Designing a minibinder for PTS sugar transporter subunit IIA

The surface this binder covers is a patchwork of helices, strands and loops, bearing both hydrophobic and charged side chains. It belongs to PTS sugar transporter subunit IIA from Pectinatus, and the sequence shown may be one domain of that protein. All structures and changes in binding described here are computed, and none has been measured.

Target sequence: MIYKKNFTSSVNIFMGLKSVDKVTAITQAGRYLVDGGFVKFDYIDSMVQRENLRSTYIGKGIAISHGMPGSEVFVHKTGICILQFPEGVDYEREKAYLVIGLAINPNDNNIFFSKLSDISEDSMLLKKLFITNDKHFFYSMFGQNFREKMK

Starting binder sequence: MSFFFFFKDLGLLVKIISLLKKLMKEKGPKLTFEEAFDIVYKKFPDEVTKEELYFILKEAVKYLEEEEKQ

The predicted pose of the binder on its target:
């Protein structure tokens, strides 16, 4: 559902990004989280540290980039930024076409994990998401569950 | 507090919830907690302790029920 397309939601999608190295992609995701008002600047370094601890690549072209344990103190509000790299970002022997920056506020009841789980299991959907230029299609995947809605 | 702060690997959490949802769809209301636990634990050996997985699955069921409520 897409009747609210502006950036008032907790999900922000950035499509058609040029390939960069892994650390740059993670830093970029972190900067988008900062710009969206979701996290303090300190969260960015925590995201990089978390990747160095053990890669956040979860398979199938997806990385779920987030901070170290304890970095929730840097989170203002729950938010997701999704960075689409159609040419991929090298994660060792794999490529990530979606680098998802994730910030979770412990006081929020959010359903991001269920939607991310659904998307991660649909390989035909993922192939489309990796290369699409259709932002309405991309946002429709999150519009029912991740957007702030008037009820 | 949200259960997200009891688990340090959000990517693994996504994978666990994904498998749990698949099991619930395939097996329906007859799926027991212990059956789900055994299947998930076997799928992610050495990535979680039994105590961690029990906590995750209890909270995941609660989380999915709240999702349905909206």
């Amino acid at each position: 559902m897409i009747y609210k397309k502006n950036f008032t939601s907790s999900v922000n999608i950035f499509m058609g990004l040029k390939s960069v190295d892994k650390v740059t992609a993670i830093t970029q995701a972190g900067r988008y989280l900062v710009d969206g008002g979701f996290v303090k600047f300190d969260y960015i370094d925590s995201m990089v540290q978390r990747e160095n601890l053990r890669s956040t690549y979860i398979g199938k072209g997806i990385a779920i980039s987030h901070g170290m344990p304890g970095s929730e103190v840097f989170v203002h509000k729950t938010g997701i930024c999704i960075l689409q790299f159609p040419e991929g970002v090298d994660y060792e022997r794999e490529k990530a076409y979606l680098v998802i920056g994730l910030a979770i506020n412990p006081n929020d009841n959010n359903i991001f994990f269920s939607k991310l789980s659904d998307i991660s299991e649909d390989s035909m959907l993922l192939k489309k998401l990796f290369i699409t230029n259709d932002k309405h299609f991309f946002y429709s995947m999150f519009g029912q569950n991740f957007r702030e809605k008037m009820k | 507090m949200s259960f997200f702060f009891f688990f340090k690997d959000l990517g693994l959490l996504v994978k666990i919830i994904s498998l749990l949802k698949k099991l619930m769809k395939e097996k329906g209301p007859k799926l027991t907690f212990e059956e789900a636990f055994d299947i998930v634990y076997k799928k992610f050996p050495d990535e979680v302790t039994k105590e961690e997985l029990y906590f995750i699955l209890k909270e995941a069921v609660k989380y999915l029920e709240e999702e349905e409520k909206q």

The 70-residue binder begins with no reliably modelled position on the target. Every mutation is in the binder, and each variant is built on and compared with the parent sequence, meaning the best design so far.

Suppose F5L, in the N-terminal loop, and S18I, in helix 1, were present. Would predicted binding be poorer?

Result: No, it is about as good as before. The loop trades a ring for a smaller hydrophobic group and the helix loses a hydroxyl, but neither design docks convincingly. The parent sequence stays.

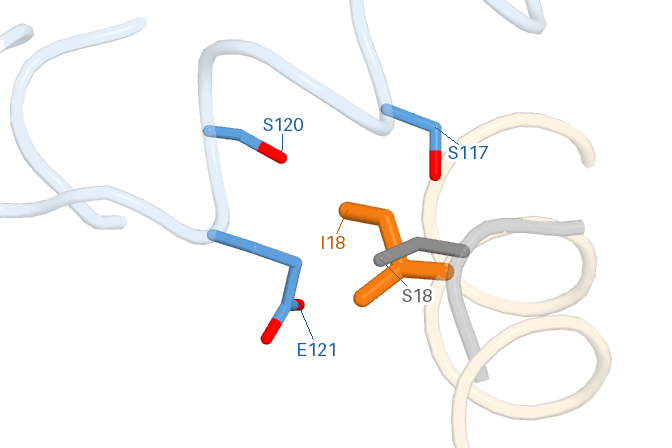
S18I near target Ser117, Ser120 and Glu121, with the old side chain gray, the new one orange and target residues blue. Throughout, dashed lines are the polar contacts of just the one model drawn; some don't hold up in repeat predictions, and the text doesn't count them.

Is predicted binding lost with L13W, in helix 1?

Result: No, it is preserved. Tryptophan offers more surface to bury than leucine, yet the binder's placement remains uncertain, and the mutation is not kept.

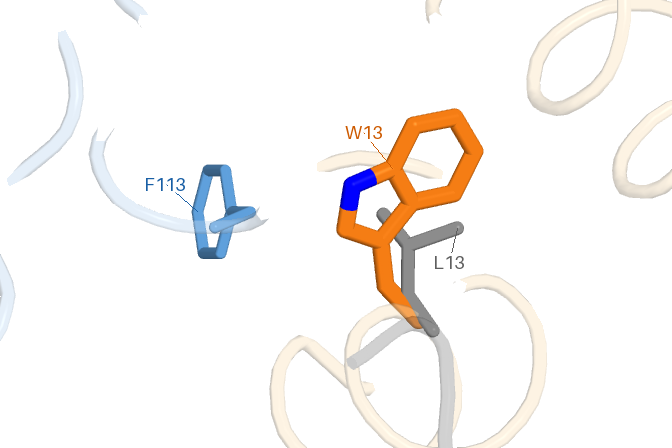
L13W near target Phe113.

Do F5M, in the N-terminal loop, and E67G, in helix 3, give better predicted affinity than the parent sequence has?

Result: No, affinity is about equal. A flexible chain replaces a ring and a negative charge disappears, with no clear binding mode before or after. Neither is kept.

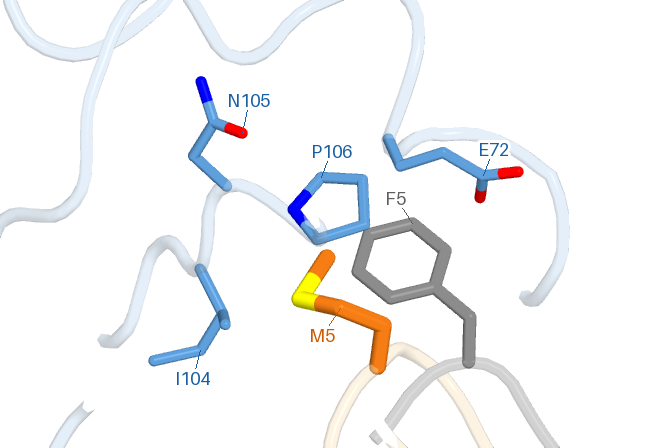
F5M near target Glu72, Ile104, Asn105 and Pro106.

How does the variant with D9E, just before helix 1, and K21W, within it, compare with the parent sequence in predicted affinity?

Result: It falls short and is dropped. One mutation lengthens an acid and the other swaps a positive charge for a bulky ring. With neither design reliably docked, contacts cannot explain the decline.

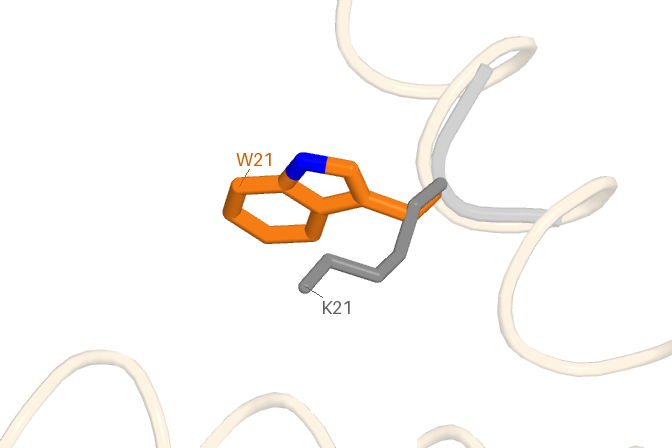
K21W, with the old binder laid onto the new pose and no target residue near enough to draw.

Suppose Y63H were present in helix 3. Would the binder be expected to bind more poorly?

Result: No, it does about as well as before. The smaller, more polar ring leaves the docking unresolved, so Tyr63 stays.

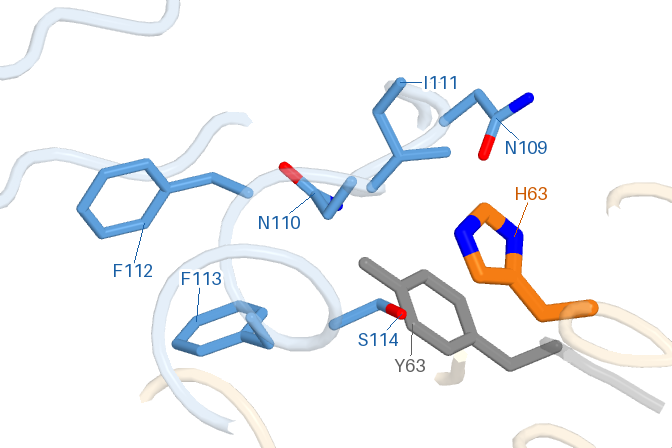
Y63H near target residues Asn109 through Ser114.

Is modelled binding lost with K8A, in the N-terminal loop?

Result: No, it is preserved. Trimming the long, charged side chain to a methyl group still yields no dependable interface, and Lys8 stays.

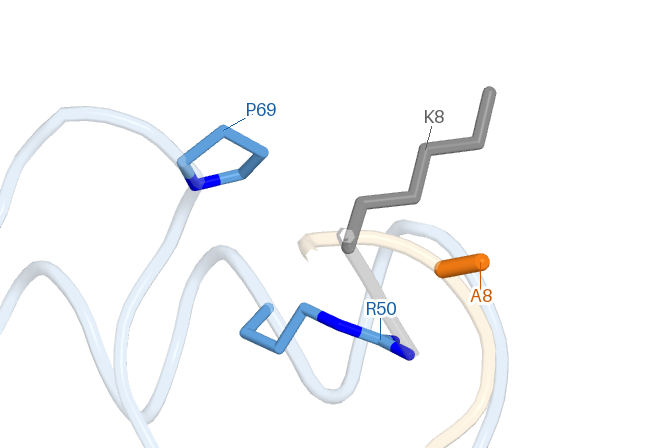
K8A near target Arg50 and Pro69.

Do F6T, in the N-terminal loop, and L10Y, in helix 1, give better predicted affinity?

Result: Yes, affinity is better, and the binder now has a credible pose. Tyr10 rests against target His66, Leu102 and Phe113, while Thr6 makes no consistent contact. A broad aromatic ring plausibly suits this cluster of rings and hydrocarbon, though the two mutations are not tested apart. Both enter the parent sequence.

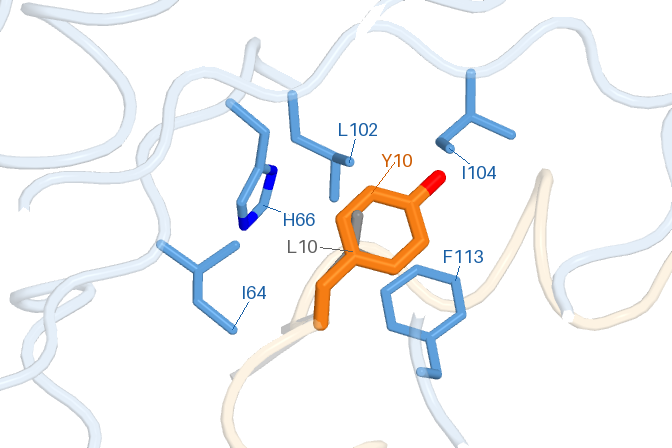
L10Y among target Ile64, His66, Leu102, Ile104 and Phe113.

How does the K8F variant, altered in the N-terminal loop, compare with this parent sequence in predicted affinity?

Result: It matches it closely and is not kept. Like lysine, phenylalanine lies against target Pro69 and hydrogen-bonds to target Arg50 through its backbone, which may explain why the side chain matters little. Binder Tyr10 gains contact with target Ile104, while binder Phe5 leaves target Glu72 and Pro106.

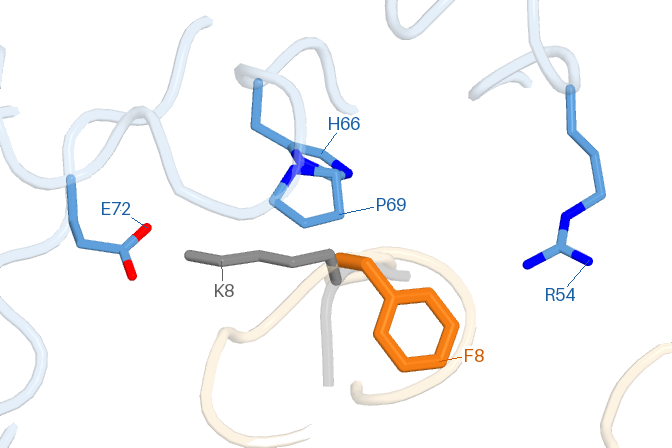
K8F near target Arg54, His66, Pro69 and Glu72.

Suppose F4M were present in the N-terminal loop. Would predicted binding be poorer?

Result: No, it is far better, and Met4 joins the parent sequence. Neither side chain touches the target consistently, so the effect appears indirect. The pose shifts, bringing binder Phe7 against target Arg50, Leu53 and Arg54, while binder Lys21 loses its packing against target Ser114. Flexible methionine may let the loop settle differently.

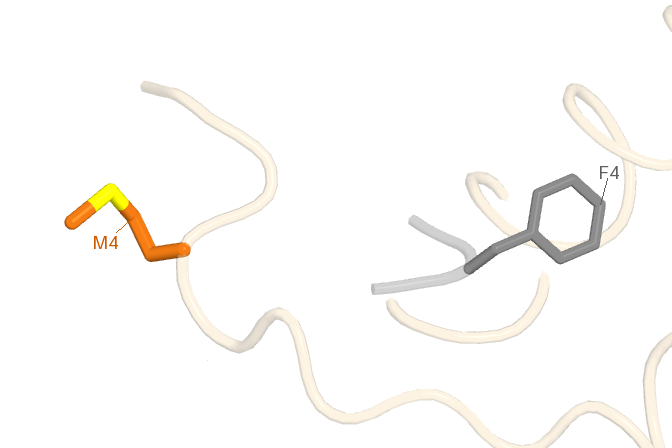
F4M, with the old binder laid onto the new pose and no target residue near enough to draw.

Is predicted binding lost with F7L, in the N-terminal loop, and E66K, in helix 3?

Result: Yes, binding declines sharply, and both are dropped. Leu7 keeps none of Phe7's contacts, perhaps because a flat ring lies against arginines better than leucine does. Binder Glu66 rests on target Asn109 and Asn110, whereas the oppositely charged Lys66 only grazes Asn109. The pose also shifts: binder Val14 gains target Phe113, but binder Tyr10, Tyr63 and Glu67 each lose a contact.

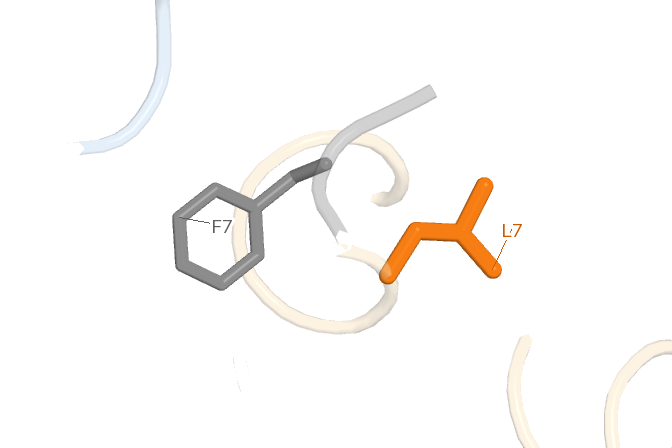
F7L, with the old binder laid onto the new pose and no target residue near enough to draw.

Do F7L and Y10L, in the N-terminal loop and helix 1 respectively, give better predicted affinity?

Result: No, affinity is far poorer, and the parent sequence stays. Leu7 again gives up Phe7's contacts and only brushes target Pro69. Leu10 keeps target His66 and Leu102 but loses Ile64 and Phe113, suggesting it is too small to span the patch. In the shifted pose, binder Asp9 gains a salt bridge to target Arg50, while binder Glu67 loses one to target Lys115. Either mutation could be responsible.

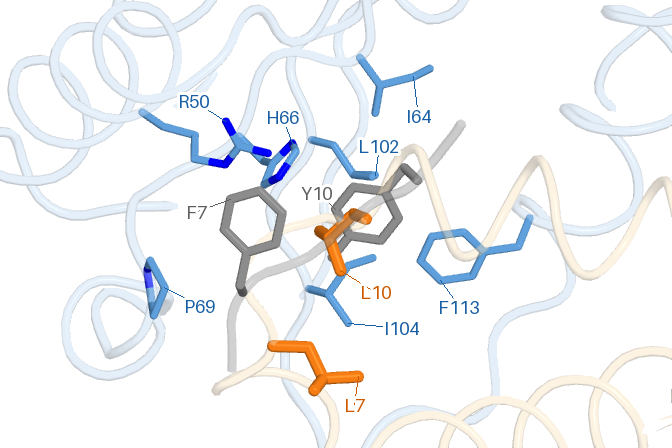
Y10L and F7L near target Arg50, Ile64, His66, Pro69, Leu102, Ile104 and Phe113.

How does the variant with Y10T and K21S, both in helix 1, compare with the parent sequence in predicted affinity?

Result: It falls far short, no longer docks reliably and is dropped. In the parent sequence, Tyr10 covers target Ile64, His66, Leu102 and Phe113, while Lys21 hydrogen-bonds to target Ser114 and Ser117 and forms a salt bridge with Asp118. Threonine probably lacks the bulk for the first role, and serine the reach and charge for the second.

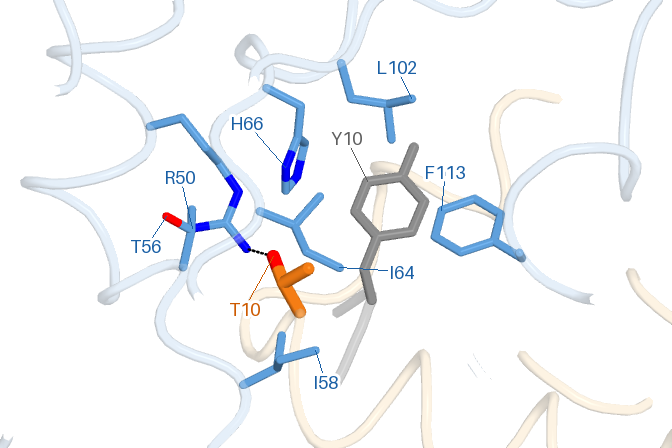
Y10T near target Arg50, Thr56, Ile58, Ile64, His66, Leu102 and Phe113.

Suppose F5A, in the N-terminal loop, and I17F, in helix 1, were present. Would predicted binding be poorer?

Result: No, it is far better, and both join the parent sequence. Ala5 nestles against target Ile104 and Pro106, where Phe5 had no consistent contact. Phe17 keeps Ile17's contact with target Phe113 and trades Ser117 for Ser114. As the pose shifts, binder Ser2 forms a backbone hydrogen bond with target Pro106, binder Met4 reaches target Phe113 and binder Thr6 meets target Glu72. Binder Phe7 loses its three partners, so those contacts seem dispensable in this pose. The small alanine may let the loop lie closer and the new ring may pair well with Phe113, but their contributions cannot be separated.

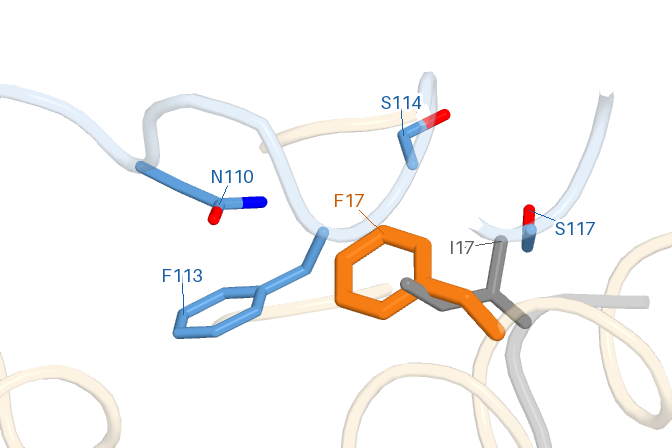
I17F near target Asn110, Phe113, Ser114 and Ser117.

Is modelled binding lost with Y10S, in helix 1, and Y63F, in helix 3?

Result: Yes, binding declines steeply, and neither is kept. Ser10 hydrogen-bonds to target His66 and touches Phe113 but loses tyrosine's packing against His66, Leu102 and Ile104. Phe63 retains target Asn110 and Ser114 and adds Ile111, making position 10 the likelier cause. Elsewhere, binder Met4, Asp9 and Lys15 lose their contacts with target Phe113, Arg50 and Ile58, respectively.

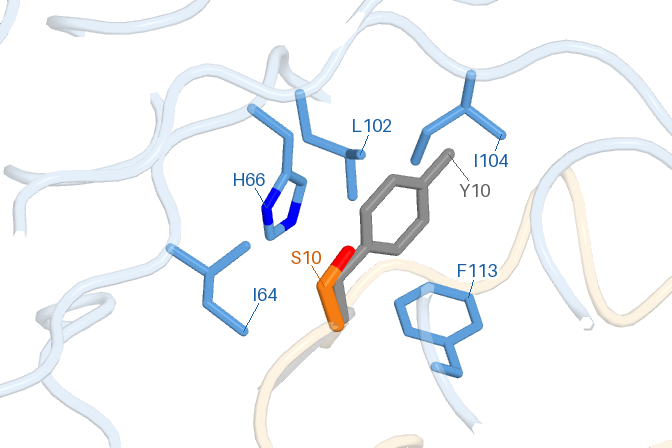
Y10S among target Ile64, His66, Leu102, Ile104 and Phe113.

Does I56V, in helix 3, give better predicted affinity than the parent sequence has?

Result: No, affinity is about equal. Neither side chain engages the target, so removing one carbon probably changes little at the interface. Ile56 stays.

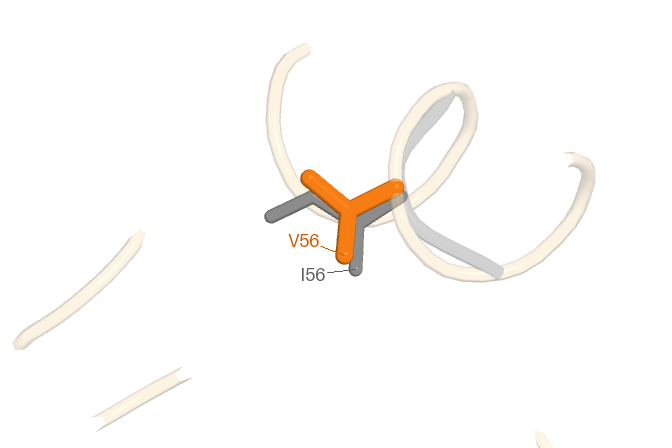
I56V, with no target residue near enough to draw.

How does the V48I variant, altered in the loop before helix 3, compare with the parent sequence in predicted affinity?

Result: It matches it closely and is not kept. Neither valine nor the slightly larger isoleucine makes lasting contact with the target. Neighbouring binder Glu47 gains a salt bridge to target Arg54, without evident benefit.

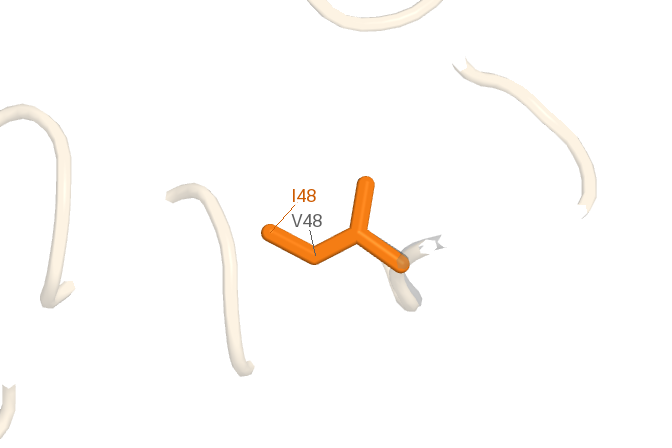
V48I, with no target residue near enough to draw.

The best design overall carries F4M, F5A, F6T, L10Y and I17F. It has a confidently modelled interface and is predicted to bind far better than the starting binder.

Final binder sequence: MSFMATFKDYGLLVKIFSLLKKLMKEKGPKLTFEEAFDIVYKKFPDEVTKEELYFILKEAVKYLEEEEKQ

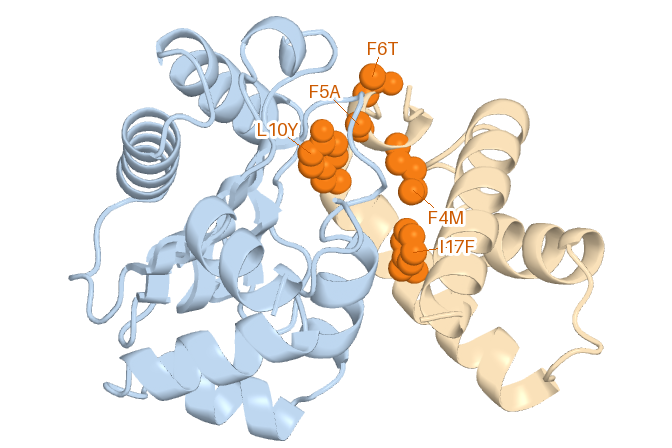
The final complex, with the target pale blue, the binder pale orange and side chains that differ from the start as orange spheres.

The predictions favor hydrophobic cover for target Phe113 and the nearby strand residues Ile64, Leu102 and Ile104. Binder Tyr10 lies at the centre and also hydrogen-bonds to target His66 through its backbone, while binder Met4, Leu13, Val14 and Phe17 gather around Phe113. The best design pairs a ring at position 17 with a flexible side chain at 4 and small ones at 5 and 6, where the loop runs along target Pro106.

Around the rim, the modelled interface uses complementary charges: binder Asp9 with target Arg50 and Arg54, binder Lys21 with target Asp118, and binder Glu67 with target Lys115. The predictions argue against shrinking Tyr10, replacing Lys21 or putting leucine at position 7, although each of these is tested only alongside another mutation. Conservative swaps away from the interface, as at positions 48 and 56, offer little predicted gain.